Researcher: The target is the ribonuclease P protein component from Listeria monocytogenes serovar 1/2a.

Target sequence: MKKKYRIKKNDDFQKVFRRGKSFANRQFVVYTLKQEGSNHFRIGLSVSKKIGNAVCRNRIKRYIRQSFHELESQINPENEYIIIARKPAANMDFHEVKKSLIHVLKVGRVLKQKPNNSK

Starting nanobody, numbered sequentially along the chain: EVQLVESGGGLVQPGRSLTLSCAASGFLDDGDPMGWYRQAPGKQRELVAAILDDLIGYADSVKGRFTISRDNAKNSIYLQMNSLRPEDTALYYCAAKKYGRTSKTYWGQGTQVTVSS

The two are predicted to dock like this:
Amino acid sequence: MKKKYRIKKNDDFQKVFRRGKSFANRQFVVYTLKQEGSNHFRIGLSVSKKIGNAVCRNRIKRYIRQSFHELESQINPENEYIIIARKPAANMDFHEVKKSLIHVLKVGRVLKQKPNNSK
Amino acid sequence: EVQLVESGGGLVQPGRSLTLSCAASGFLDDGDPMGWYRQAPGKQRELVAAILDDLIGYADSVKGRFTISRDNAKNSIYLQMNSLRPEDTALYYCAAKKYGRTSKTYWGQGTQVTVSS
């Protein structure tokens, strides 16, 4: 994932911590905040050390980054996200991570969906 | 169920340094963000610094002077405060955010920092 999709140093993290809304499923906790004027989303990642060693944690980070890259067209470009992986994510492969991320982002109502016929 | 205990406050002269500590007990882990807030008399409580893993953020008024750190083995966070100014005088609170049935912020009782000649 390109550097522009990462939370820049510390400027934005404190705002998400202070004002962000949160939602979760078994595998992930997500904090999000709208950053007005941004033309692309940003993510920050925290992967619990309970998931495993550095190799294991970096693999889960890669899966999260790739999942957001593949979901880019469905994600509001003004939003920033903090994604916290919990212990139940420890043995997930990429497809399981992506499926769980889609689920948790729907819980937070931050994925774009086609209306179900608006009538 | 989460208790936070701050320590390290005191009276110091301008330009000096002070280190605050916050020990957490109860159900906190490395995925629970933590931070420092402060409240001066007659003012609203404001965020000073926040930490989650390698994500760290500071209020503009303290950037370059304050450093937050976390020791997960001791379940503690610290605030190194350098180049203290009278306007840093406040009651400093440790905070932790924990996701459960609802999002909840836990607060310590605070430790007083007074910067005066």
């Amino acid at each position: 994932m390109k550097k522009k999709y990462r939370i820049k140093k510390n400027d934005d993290f404190q705002k998400v911590f202070r004002r962000g809304k949160s939602f979760a499923n078994r595998q992930f906790v997500v904090y999000t905040l709208k950053q007005e004027g941004s033309n692309h989303f940003r993510i920050g990642l925290s992967v619990s050390k309970k998931i495993g060693n550095a190799v294991c944690r970096n693999r889960i980070k890669r899966y999260i980054r790739q999942s957001f890259h593949e979901l880019e067209s469905q994600i509001n470009p003004e939003n920033e996200y903090i994604i916290i992986a919990r212990k139940p994510a420890a043995n997930m492969d990429f497809h399981e991570v992506k499926k769980s991320l889609i689920h948790v982002l729907k819980v937070g109502r931050v994925l774009k969906q086609k209306p179900n016929n608006s009538k | 169920e989460v208790q936070l205990v701050e320590s390290g406050g005191g009276l110091v002269q301008p330009g000096r340094s002070l280190t605050l500590s916050c020990a957490a007990s109860g159900f906190l882990d490395d995925g629970d963000p933590m931070g420092w807030y402060r409240q001066a008399p007659g003012k609203q409580r404001e965020l000073v610094a926040a930490i989650l893993d390698d994500l760290i953020g500071y209020a503009d008024s303290v950037k370059g002077r304050f450093t937050i750190s976390r020791d997960n083995a001791k379940n503690s966070i610290y605030l190194q405060m350098n180049s203290l100014r009278p306007e840093d005088t406040a009651l400093y609170y440790c905070a932790a955010k924990k996701y459960g049935r609802t999002s909840k912020t836990y607060w310590g009782q605070g430790t007083q920092v007074t910067v005066s000649s």

Modeller: All structures and outcomes here are computed predictions, with no experimental confirmation.

Researcher: What does S103Y in the binder's CDR3 do?

Modeller: It ranks about level with the start, which remains the current lead. Serine only grazes target S22, while the larger tyrosine reaches target Y31. New polar contacts also appear in CDR2, yet they bring no net benefit.

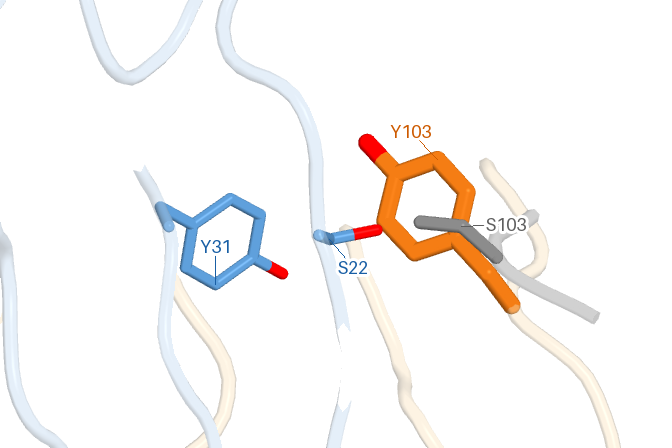
S103Y near target S22 and Y31, with the old side chain gray, the new one orange and target residues blue. The close-ups each come from a single predicted structure, whose polar contacts are dashed; the text goes by what most predictions agree on, which may be fewer bonds.

Researcher: And L52Y, in CDR2?

Modeller: Predicted binding is weaker. Leucine rests against target F13, S46 and I84, whereas tyrosine meets target F17, V29 and I84 in a different binding pose. The bigger ring probably cannot fit the original arrangement.

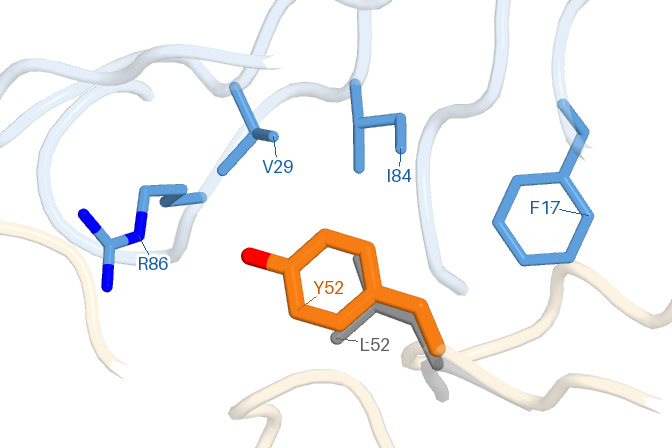
L52Y with target F17, V29, I84 and R86, the old binder overlaid on the new pose.

Researcher: What about M34L in CDR1?

Modeller: It underperforms in silico. Methionine brushes target F17, and leucine has no stable contact. CDR1 gains contacts with target K49 and K50, but binder Y37 loses target F17 and binder Y99 loses target S22, suggesting an indirect effect on how the binder sits.

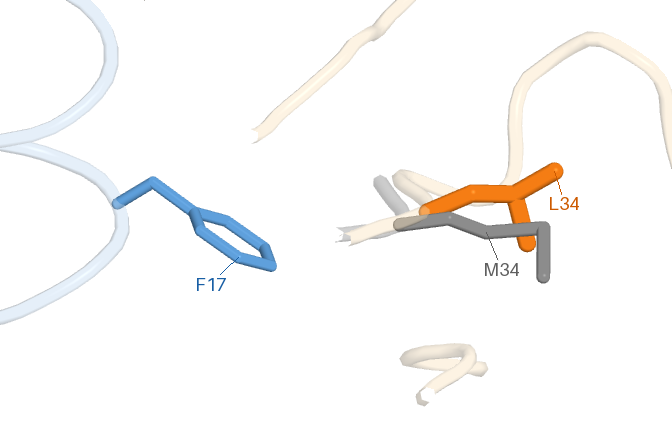
M34L beside target F17.

Researcher: How does Y99F in CDR3 fare?

Modeller: It ranks lower. Tyrosine lies across target S22, F23, A24 and V29; without its hydroxyl, the ring meets target V29 and Y31. The polar tip may help position the ring on these strands.

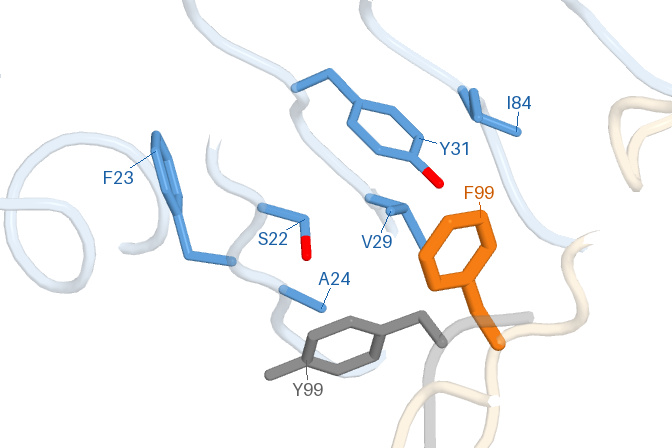
Y99F among target S22, F23, A24, V29, Y31 and I84.

Researcher: Suppose CDR2 takes L55K and G57I together.

Modeller: The variant is far less likely to bind, by the model. Originally, leucine nestles against target F13, G44 and I82, and glycine skims the target helix at N10, F13 and Q14. Afterwards the binder cannot be placed reliably. A charge on a hydrophobic patch or crowding at the helix could be responsible, but the swaps cannot be separated.

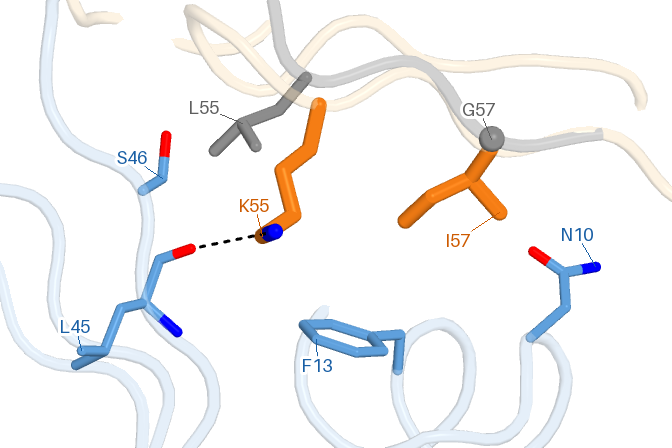
L55K and G57I with target N10, F13, L45 and S46, the old binder overlaid on the new pose.

Researcher: What happens with L52I in CDR2?

Modeller: Predicted binding is essentially unchanged, so leucine stays. Isoleucine trades target F13, S46 and I84 for F17 and Y31 as the pose shifts. A similarly sized hydrophobic side chain seems able to find comparable contacts nearby.

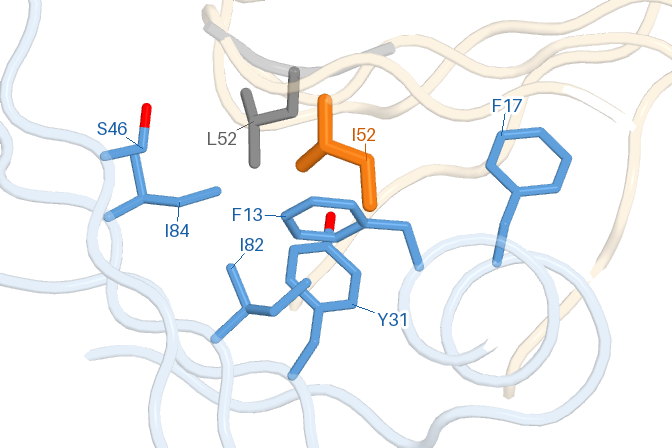
L52I among target F13, F17, Y31, S46, I82 and I84.

Researcher: And its neighbour, I51F?

Modeller: The predicted effect is negative. Isoleucine hardly reaches target F13, and phenylalanine makes no lasting contact. The pose shifts, perhaps because the extra bulk disturbs the support for CDR2.

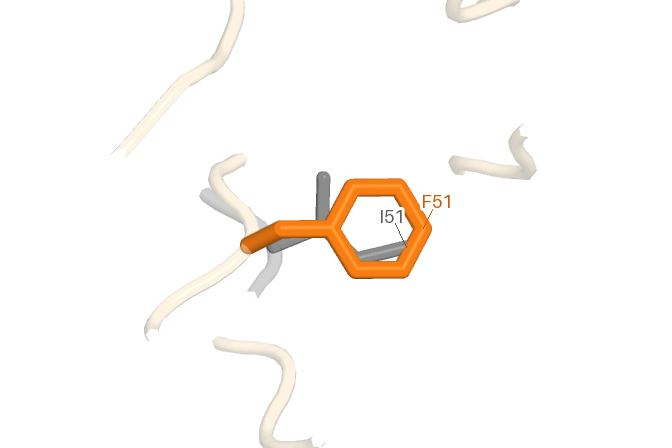
I51F, with the old binder overlaid on the new pose and no target residue close enough to draw.

Researcher: What does D54T in CDR2 give?

Modeller: It outperforms the start in silico and becomes the current lead. Aspartate merely grazes target L45. Threonine hydrogen-bonds to target S46 through both backbone and side chain, and leans on target S48, so its hydroxyl and methyl seem to suit this strand. Meanwhile, binder D30 leaves target S48 and K49 for a salt bridge with target K50, and the backbone of binder G31 bonds to target Y31.

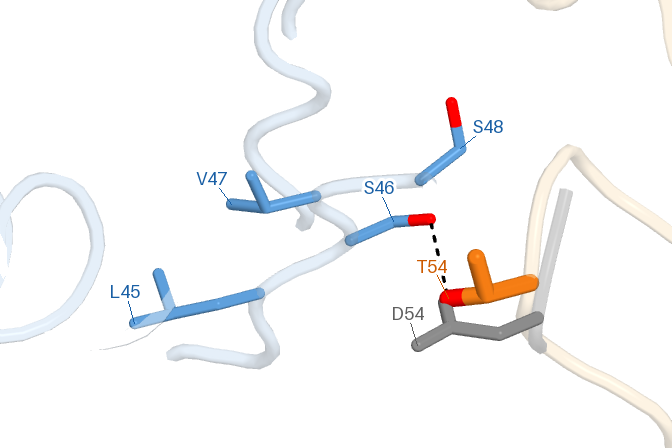
D54T along target L45, S46, V47 and S48, the old binder overlaid on the new pose.

Researcher: With T54 in place, what about G57S in CDR2?

Modeller: The predicted effect is neutral, and the swap is not kept. Serine hydrogen-bonds to target N10 and Q14, which glycine only skims, and touches target F17. However, binder P33 loses its contact with F17 and binder K97 its bond to that residue's backbone, which may cancel the gain.

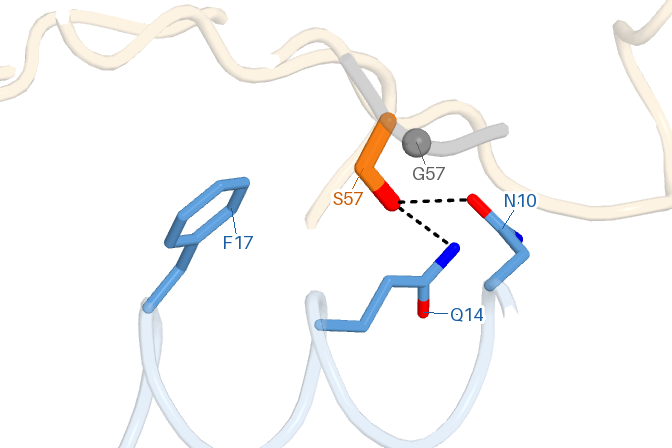
G57S beside target N10, Q14 and F17.

Researcher: How about Y99L in CDR3?

Modeller: Predicted binding is much weaker. In the current lead, tyrosine covers target A24 and V29 and hydrogen-bonds to target R86. Leucine meets target V29, Y31 and I84 and bonds to R86 through its own backbone, but the pose shifts and CDR1 loses its links to target K50 and Y31. Together with Y99F, this suggests that hydrophobicity alone is insufficient here.

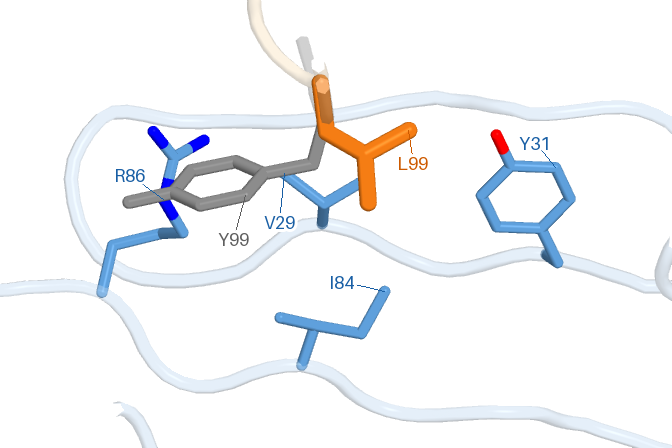
Y99L with target V29, Y31, I84 and R86, the old binder overlaid on the new pose.

Researcher: What about P33V in CDR1 with I56T in CDR2?

Modeller: The pair ranks higher, and both swaps join the current lead. Proline contacts target F17 and Y31, while valine keeps only F17. Position 56 stays peripheral, with threonine brushing target K9 as well as F13. These contacts do not explain the gain, and neither swap can be credited alone.

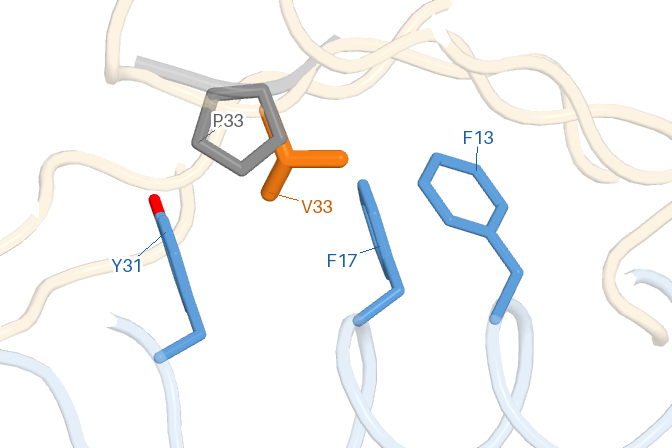
P33V near target F13, F17 and Y31.

Researcher: And combining L52I and G57S on that background?

Modeller: The ranking hardly moves, so neither is carried forward. Isoleucine keeps target Y31 and I84 but exchanges F13 and I82 for F17. Serine adds hydrogen bonds to target N10 and Q14, while binder V33, Y37 and L47 all lose target F17. Contacts appear to be redistributed without net gain.

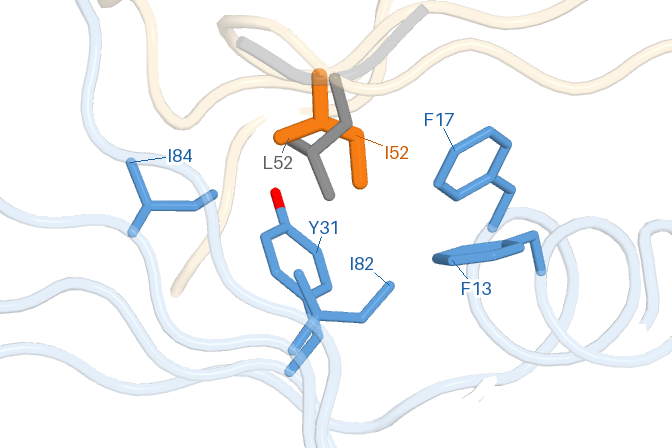
L52I among target F13, F17, Y31, I82 and I84.

Researcher: What if T54D restores the aspartate in CDR2?

Modeller: It underperforms the current lead in silico. Aspartate retains the hydrogen bonds to target S46 but loses the contact with target S48. Threonine's advantage may therefore lie in its shape or neutrality, beyond hydrogen bonding.

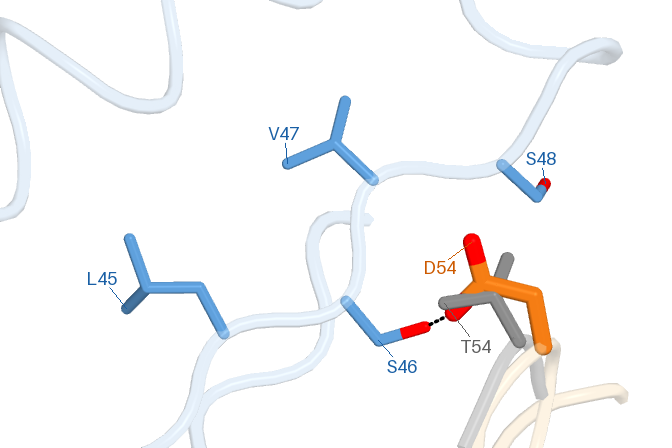
T54D along target L45, S46, V47 and S48.

Researcher: How does A50F in CDR2 do?

Modeller: By the model, it is less likely to bind. Alanine sits against target F13, and phenylalanine extends to Q14 and F17 too. Binder Y37 and L47 then lose target F17, and binder L52 loses target F13, so the ring probably displaces useful neighbours.

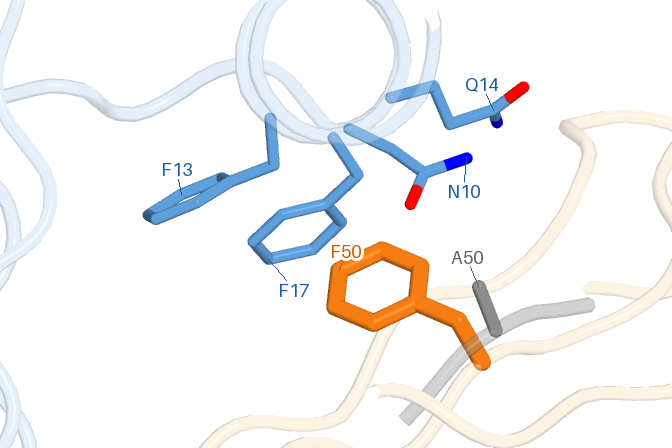
A50F beside target N10, F13, Q14 and F17.

Researcher: And R101G in CDR3?

Modeller: It ranks about the same, leaving the current lead in place. Arginine scarcely reaches target S22, and glycine has no persistent contact. Despite some rearrangement around target F13, this side chain seems to contribute little.

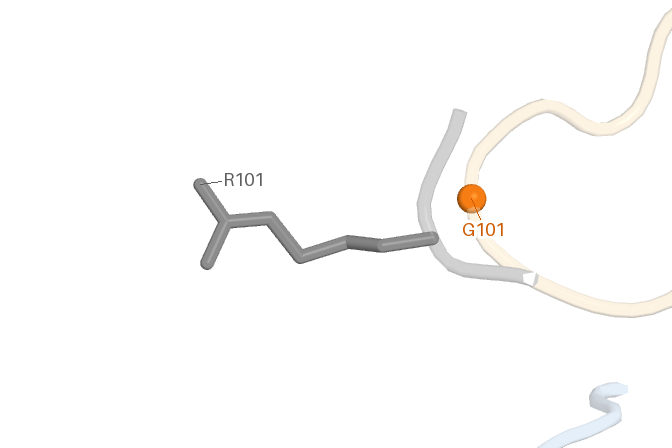
R101G, with no target residue close enough to draw.

Researcher: What does D53G in CDR2 do?

Modeller: Predicted binding is stronger, and this variant becomes the current lead. Aspartate hydrogen-bonds to target S46 and lies against target I84, whereas glycine only grazes S46. Binder D30 regains its hydrogen bond to target S48, though binder L55 loses target F13. Removing a charge beside hydrophobic I84, or freeing the backbone, might help, but the contacts alone do not settle it.

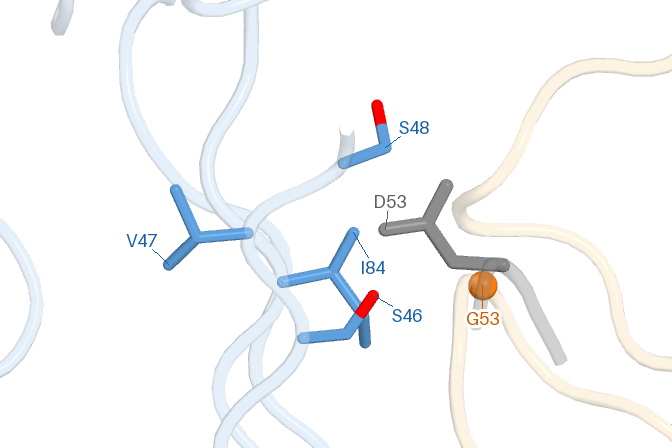
D53G near target S46, V47, S48 and I84.

Researcher: Which design ranks highest overall?

Modeller: The one carrying P33V, D53G, D54T and I56T. It ranks far above the start and has a confidently predicted interface.

Its sequence: EVQLVESGGGLVQPGRSLTLSCAASGFLDDGDVMGWYRQAPGKQRELVAAILGTLTGYADSVKGRFTISRDNAKNSIYLQMNSLRPEDTALYYCAAKKYGRTSKTYWGQGTQVTVSS

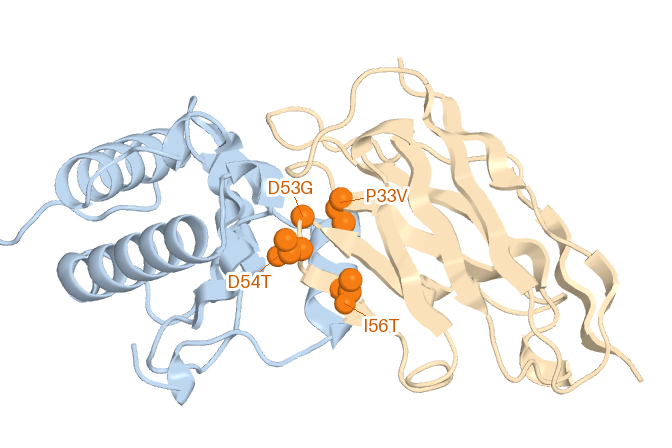
The final complex, with the target pale blue, the binder pale orange and side chains that differ from the start as orange spheres.

Researcher: What does this target want from a binder?

Modeller: The predictions favor close hydrophobic cover of target F13 and F17, supplied by binder V33, Y37, L47 and a small A50, with binder K97 bonding to the backbone of F17. A medium aliphatic side chain at binder 52 extends that cover to target Y31 and I84.

Around this core, they favor glycine at binder 53, threonine at 54 against target S46 and S48, and tyrosine at 99 reaching target V29 and R86. Acidic binder D29 and D30 pair with target R86 and K50, respectively, in the final model, although no swap tests them.

They disfavor aromatic bulk at binder 50 to 52, leucine at 34, aspartate at 53 or 54, and phenylalanine or leucine at 99. Lysine at 55 combined with isoleucine at 57 is strongly disfavored. Added contacts bring no predicted benefit in the variants where they cost the binder part of its existing hold on target F17.